Scientist: This site on a sortase from a Chloroflexota bacterium sets greasy aromatic side chains beside a spread of glutamates, so a binder has to cover nonpolar surface while accommodating negative charge. Our binder is an antibody Fv.

The target sequence is: MTVPDFGIDLPVVSSQLEVPGNPPSYPLCDVAQYLTSFSQPGEEGTVYIYGHAREGMLLRLLQESLQKNGAALLGARVEVDTSDGQTYVYLIDLVKRHARDFSIAEELAQGEEQVVLQTSEGPTGTVPKLQVGARLVETSPTPADRPPPKPKPTVCA

The starting Fv is: VH: QVQLVQSGAEVKKPGASVKVSCKASGYTFTDYTMHWVRQAPGQRLEWMGWIEPIVDLARYSQKFQDRVTITRDTSTTTAYMELSSLRSEDTAVYYCALLGGGRRGPFISIWGQGTMVTVSS VL: DIVMTQSPDSLAVSLGERATINCKSSQSLLYTKDQKNALAWYQQKPGQPPNLLIYWASTRASGVPDRFSGSGSGTDFTLTISSLQAEDVAVYYCHQYYSLSYTFGGGTKVEIK

Colleague: All the structures and binding effects here are computed rather than measured, and they may be mistaken. H: and L: mark the binder's heavy and light chains, each numbered sequentially rather than by an antibody scheme. Residues without a prefix belong to the target.

Scientist: Does the mutant with H:Thr30Ala in CDR-H1 and H:Glu52Asp in CDR-H2 lose affinity?

Colleague: Yes, a great deal of predicted affinity is lost. Originally, H:Thr30 hydrogen-bonds to the Pro24 backbone, while H:Glu52 bonds to Ser37 and lies against Leu35 and Phe102. The mutant cannot be placed reliably on the target. Alanine lacks the hydroxyl and aspartate has less reach, so either could be responsible. The start remains our working design.

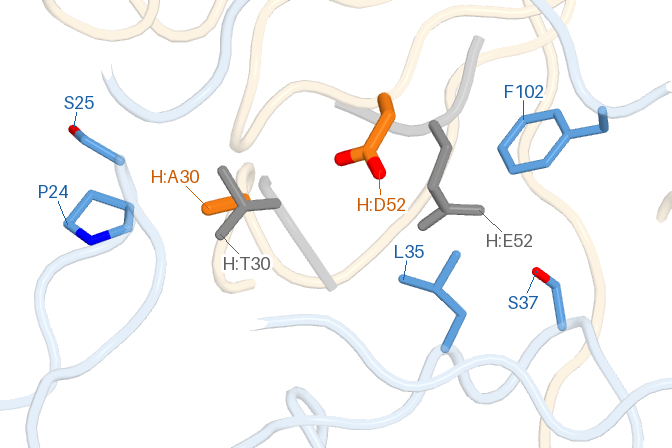
H:Glu52Asp and H:Thr30Ala are overlaid on the earlier pose, with old side chains gray, new ones orange, and target residues including Pro24, Ser37 and Phe102 blue. Dashes in these pictures mark polar contacts in a single prediction; the text follows the consensus of the predictions, so the two can differ.

Scientist: Does H:Asp31Asn in CDR-H1, with H:Pro106Glu in CDR-H3, improve binding?

Colleague: Yes, it is a predicted improvement, and both swaps carry forward. H:Asn31 keeps the packing against Gln16 and adds a hydrogen bond to it through its own backbone. Position H:106 has no consistent target contact before or after. Removing a charge at H:31 may help, but an indirect effect from CDR-H3 is also possible.

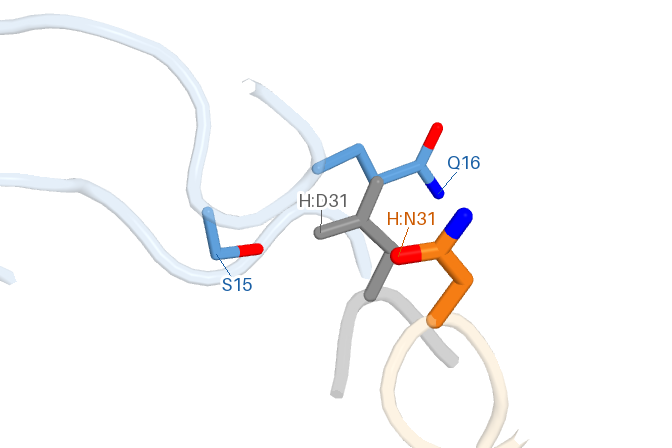
H:Asp31Asn is shown with Ser15 and Gln16.

Scientist: Do H:Ile54Met and H:Arg59Gln, both in CDR-H2, make a better or a worse binder?

Colleague: A better one, as modelled, so both join the working design. H:Met54 keeps isoleucine's contact with Tyr50 but leaves Ser25. H:Gln59 trades arginine's salt bridge to Glu106 for a hydrogen bond, and also rests against Phe102 and bonds to its backbone. The shorter amide may suit this spot, although the swaps' contributions cannot be separated.

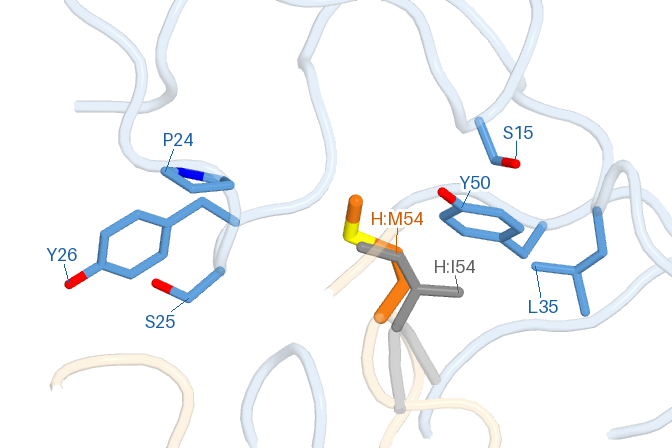
H:Ile54Met is shown with Ser25, Leu35 and Tyr50.

Scientist: With H:Leu57Gly and H:Gln59Tyr in that same loop, does the binder become less sticky?

Colleague: Yes, it is predicted to be less sticky. H:Leu57 nestles among Arg100, Asp101, Phe102 and Lys129, whereas glycine only grazes Phe102. H:Tyr59 still bonds to Glu106 but gives up glutamine's hold on Phe102. Both swaps thin the contact around that aromatic residue, which plausibly explains the loss.

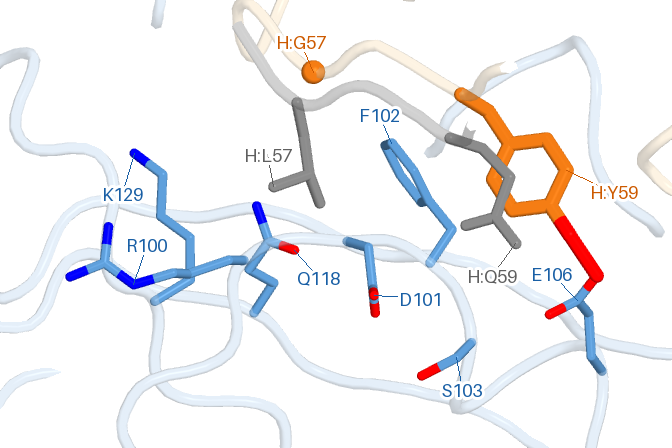
H:Leu57Gly and H:Gln59Tyr are shown with Arg100, Phe102, Glu106 and Lys129.

Scientist: Does H:Leu57Trp alone lose affinity?

Colleague: Yes, computed affinity falls sharply. Tryptophan keeps leucine's partners and reaches Ala99 and Gln118 too. However, H:Val55 loses its backbone hydrogen bond to Lys129, and H:Gln59 comes off Phe102. I infer that the bulky ring fits only by displacing its neighbours.

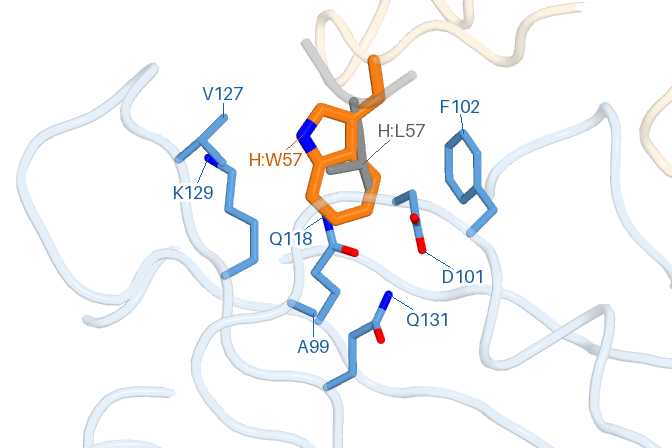
H:Leu57Trp is shown with Ala99, Phe102, Gln118 and Lys129.

Scientist: Is H:Thr30Pro, together with L:Tyr31Asn in CDR-L1, an improvement?

Colleague: No, the prediction is a regression. In the working design, H:Thr30 sits against Pro24, while proline merely brushes Tyr26. L:Asn31 still meets Glu44, as tyrosine does, but with a smaller side chain. Either lost surface or proline's backbone constraint could matter.

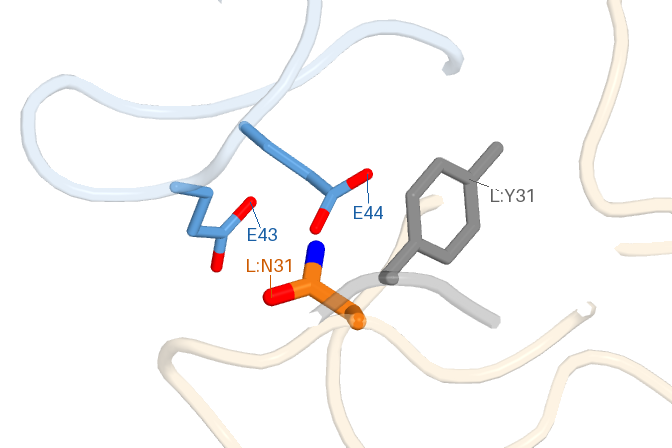
L:Tyr31Asn is shown with Glu43 and Glu44.

Scientist: Is the binder better or worse with H:Ala58Met and H:Gln59Arg in CDR-H2?

Colleague: Worse, by prediction. Position H:58 only skims the target with either side chain. H:Arg59 restores the Glu106 salt bridge but forfeits the packing and backbone bond with Phe102. This suggests that glutamine's contacts are worth more here than a charge pair, though the methionine complicates the comparison.

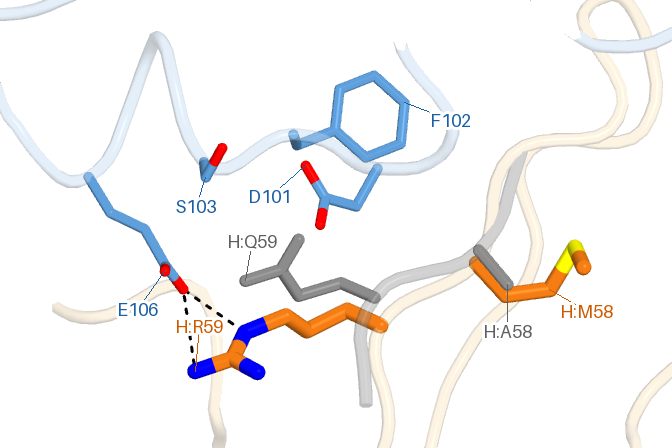
H:Gln59Arg and H:Ala58Met are shown with Asp101, Phe102 and Glu106.

Scientist: Do H:Asp56Phe in CDR-H2 and L:Asp34Ser in CDR-L1 make it less sticky?

Colleague: Yes, it is expected to be less sticky. H:Asp56 lightly touches Gly125 and Val127, and phenylalanine settles against Gly125. Serine removes the negative charge that L:Asp34 holds near Glu43 and makes no lasting contact itself. Both changes look harmless or helpful, so the contacts don't explain the result.

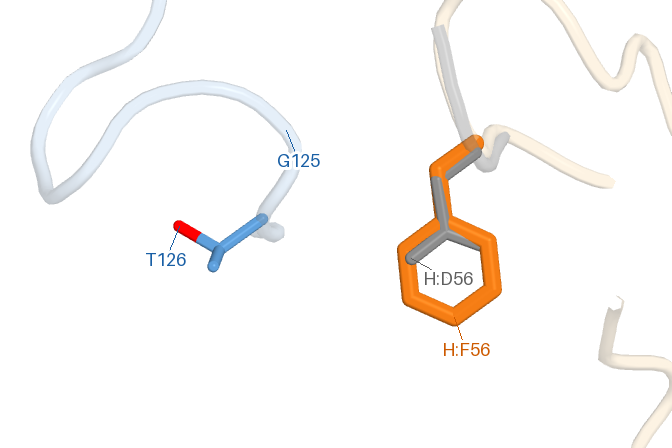
H:Asp56Phe is shown with Gly125 and Thr126.

Scientist: Does the CDR-H2 mutant with H:Val55Ile and H:Gln59Leu lose affinity?

Colleague: Yes, modelled affinity is lost. H:Ile55 keeps valine's contacts with Tyr50 and Lys129 while exchanging Leu35 for Phe102. H:Leu59 lies against Phe102 and Glu106, but its side chain cannot form glutamine's hydrogen bonds, and L:Leu100 loses contact with both residues. Those losses may outweigh a new backbone bond between H:Ala58 and Phe102.

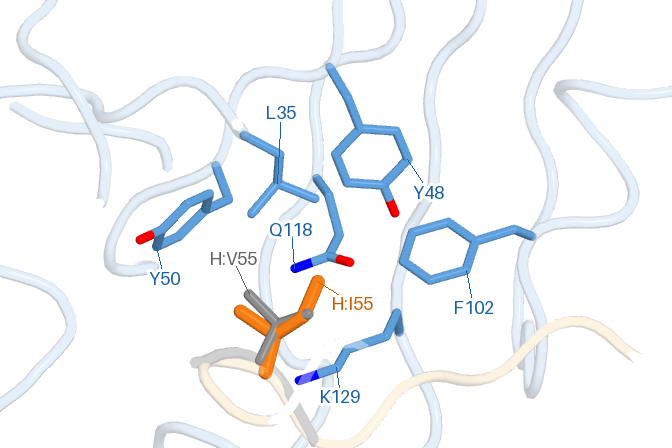
H:Val55Ile is shown with Leu35, Tyr50, Phe102 and Lys129.

Scientist: Does restoring two starting residues, through H:Asn31Asp and H:Gln59Arg, improve binding?

Colleague: No, it is a computed regression. H:Asp31 keeps Gln16 and gains hydrogen bonds to Ser15 and Thr36. H:Arg59 again pairs with Glu106 while abandoning Phe102, and L:Ser101 loses its bond to Glu106. Arginine is the recurring suspect, but it is not isolated.

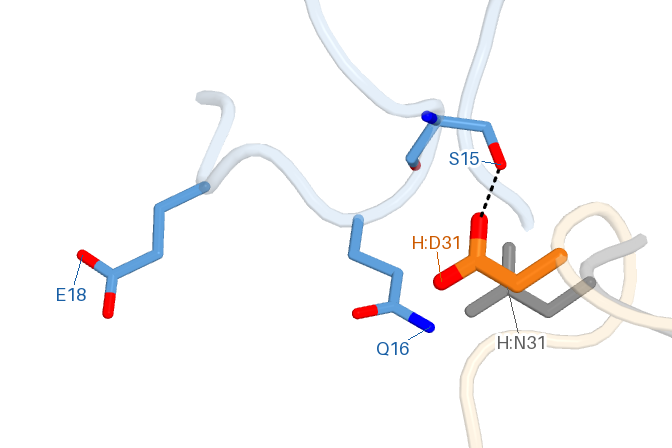
H:Asn31Asp is shown with Ser15, Gln16 and Glu18.

Scientist: Does L:Ser101Lys in CDR-L3 give a better or a worse binder?

Colleague: A better binder is predicted, and this mutant becomes the working design. Serine's hydrogen bond to Glu106 gives way to packing and a salt bridge. The gain probably comes from pairing that glutamate's charge from the light chain, which leaves H:Gln59 free to hold both Phe102 and Glu106.

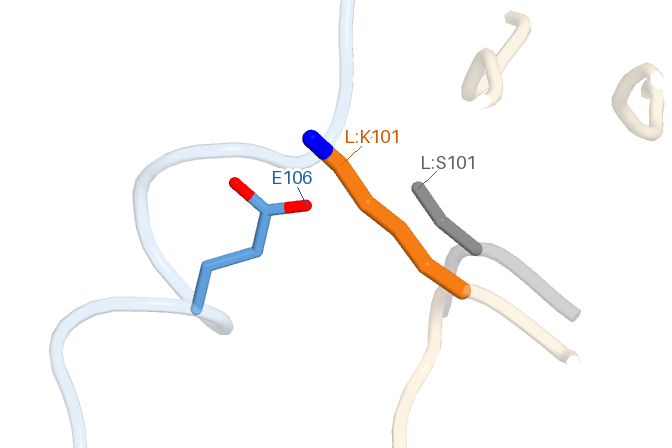
L:Ser101Lys is shown with Glu106.

Scientist: With H:Val55Ile alone, does the binder become less sticky?

Colleague: No, it is about equally sticky in the prediction, so valine stays. H:Val55 now touches Leu35, Tyr50, Phe102 and Gln118. Isoleucine exchanges Gln118 for Tyr48 and regains the Lys129 backbone bond, which the working design has lost. This tolerance points to H:Gln59Leu as the earlier liability, although the background differs.

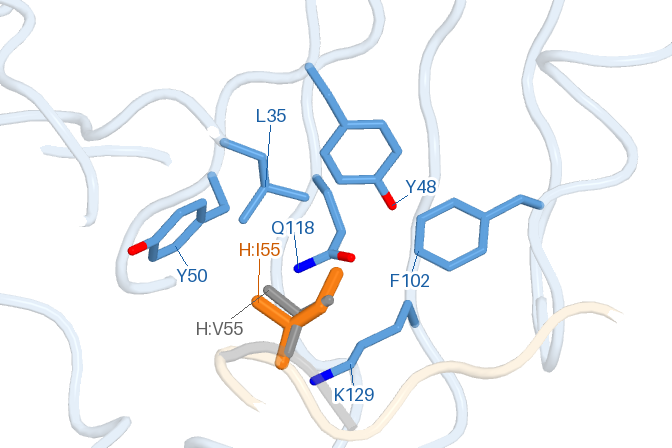
H:Val55Ile is shown with Tyr48, Tyr50, Gln118 and Lys129.

Scientist: Does combining H:Leu99Pro in CDR-H3 with L:Lys33Arg in CDR-L1 cost affinity?

Colleague: No, predicted affinity is roughly preserved, and neither swap is adopted. Neither residue at H:99 steadily touches the target. L:Arg33 keeps lysine's salt bridge to Glu113 and adds a bond to the Gly42 backbone. Meanwhile, H:Arg104 gains contacts around Ser39 and Glu43 as H:Arg103 loses some, so the changes may cancel.

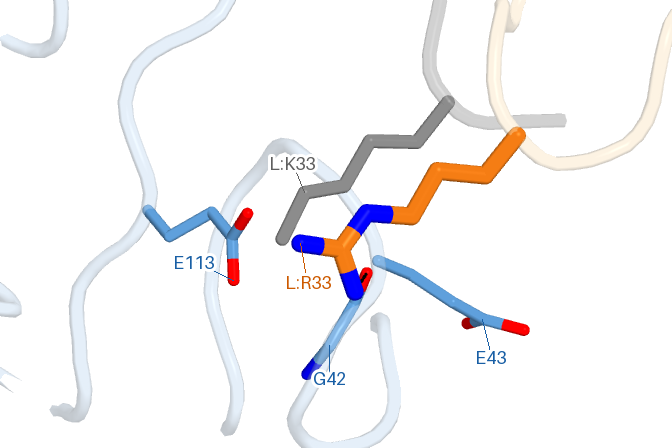
L:Lys33Arg is shown with Gly42, Glu43 and Glu113.

Scientist: Does H:Leu57Phe represent an improvement?

Colleague: No, it is a large predicted regression. Phenylalanine retains leucine's contacts with Arg100, Phe102, Val127 and Lys129, and adds Ala99, Asp101 and Gln118. Yet H:Met54 loses its current contacts with Ser15 and Ser25, and H:Val55 leaves Gln118. As with tryptophan, the extra bulk seems to unsettle the loop.

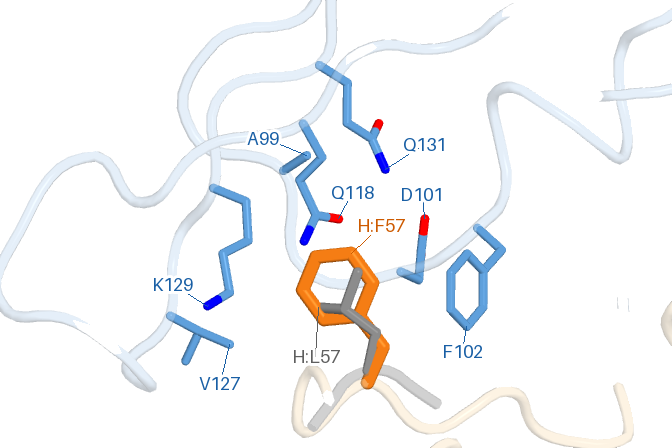
H:Leu57Phe is shown with Ala99, Phe102, Gln118 and Val127.

Scientist: Do H:Val55Ile and L:Lys33Arg together make the binder better or worse?

Colleague: Neither; modelled binding stays comparable, and the working design stands. Isoleucine picks up Tyr48 and the Lys129 bond while releasing Leu35 and Gln118. Arginine maintains the Glu113 salt bridge and bonds to the Gly42 backbone. Each swap preserves its position's chemistry, which is probably why little changes.

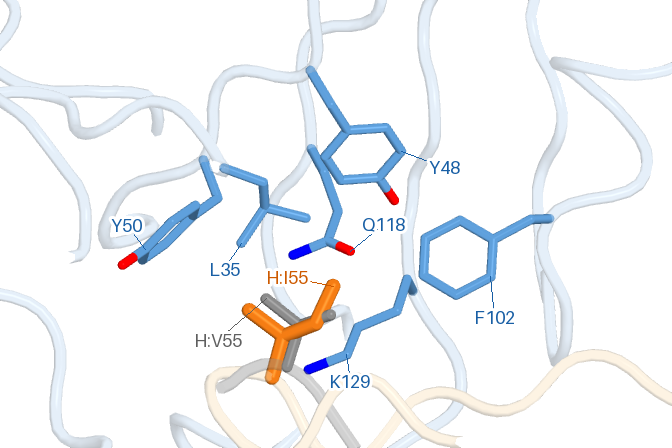
H:Val55Ile is shown with Leu35, Tyr48, Phe102 and Lys129.

Scientist: Does H:Ala58Met by itself make it less sticky?

Colleague: No, it is computed to be about as sticky, and alanine stays. Both side chains only graze Arg100, Asp101 and Phe102. That strengthens the case against H:Gln59Arg in their earlier pairing, though that mutant lacks L:Lys101.

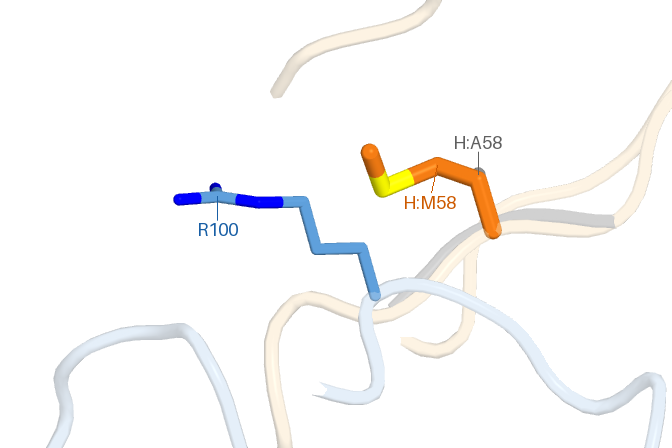
H:Ala58Met is shown with Arg100.

Scientist: Does H:Leu57Asp, with L:Tyr98Phe in CDR-L3, lose affinity?

Colleague: Yes, the predicted loss is large, and no dependable bound arrangement emerges. Aspartate would put a charge where leucine covers Phe102 and Val127. L:Tyr98 rests against Glu44 and Gln110 and hydrogen-bonds to Glu44, presumably through the hydroxyl that phenylalanine lacks. Either swap could be costly, and neither is kept.

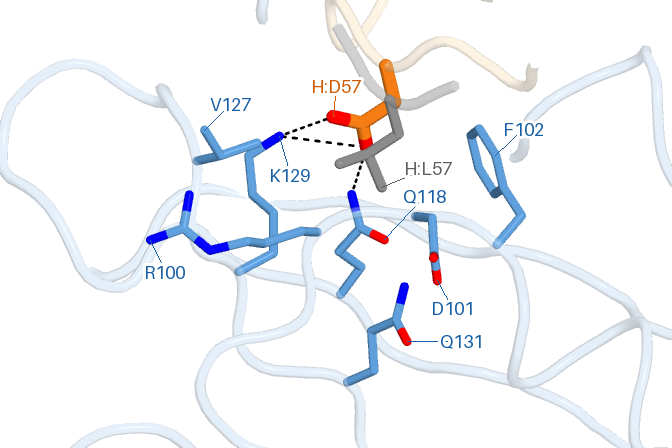
H:Leu57Asp is shown with Arg100, Phe102, Val127 and Lys129.

Scientist: Which design comes out best overall?

Colleague: The one carrying H:Asp31Asn, H:Ile54Met, H:Arg59Gln, H:Pro106Glu and L:Ser101Lys. It is predicted to bind far better than the start, with a confidently modelled interface.

Its sequence is: VH: QVQLVQSGAEVKKPGASVKVSCKASGYTFTNYTMHWVRQAPGQRLEWMGWIEPMVDLAQYSQKFQDRVTITRDTSTTTAYMELSSLRSEDTAVYYCALLGGGRRGEFISIWGQGTMVTVSS VL: DIVMTQSPDSLAVSLGERATINCKSSQSLLYTKDQKNALAWYQQKPGQPPNLLIYWASTRASGVPDRFSGSGSGTDFTLTISSLQAEDVAVYYCHQYYSLKYTFGGGTKVEIK

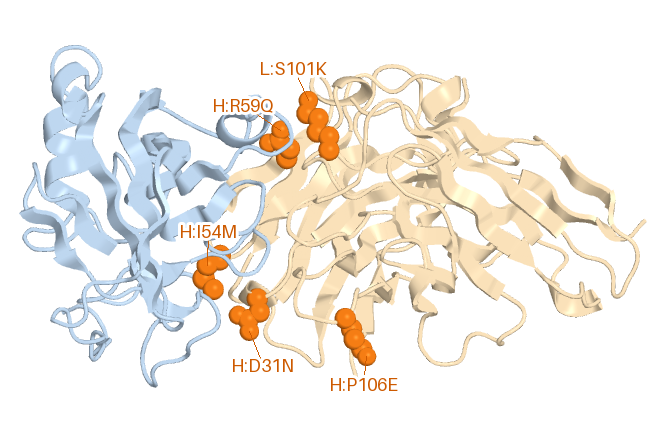
The whole final complex shows the target in pale blue and the binder in pale orange, with side chains that differ from the start as orange spheres.

Scientist: So what does this target want from a binder?

Colleague: The predictions favor snug, moderately sized side chains over Leu35, Tyr50 and Phe102: methionine at H:54, valine or isoleucine at H:55, and especially leucine at H:57. H:Trp50 and L:Leu100 cover Phe38. Hydrogen bonds frame this packing, from H:Glu52 to Ser37, H:Gln59 to Glu106 and the Phe102 backbone, and L:Tyr98 to Glu44.

Around the glutamates, the predictions favor well-placed positive charge: H:Arg103 and H:Arg104 at Glu43, lysine or arginine at L:33 for Glu113, and L:Lys101 at Glu106.

They argue most clearly against phenylalanine or tryptophan at H:57. Less directly, because those swaps come in pairs, they discourage glycine or aspartate there, replacing H:Gln59, shortening H:Glu52, and removing the hydroxyls of H:Thr30 or L:Tyr98. An added contact or salt bridge appears worthwhile only when the packing around Phe102 and its neighbours survives.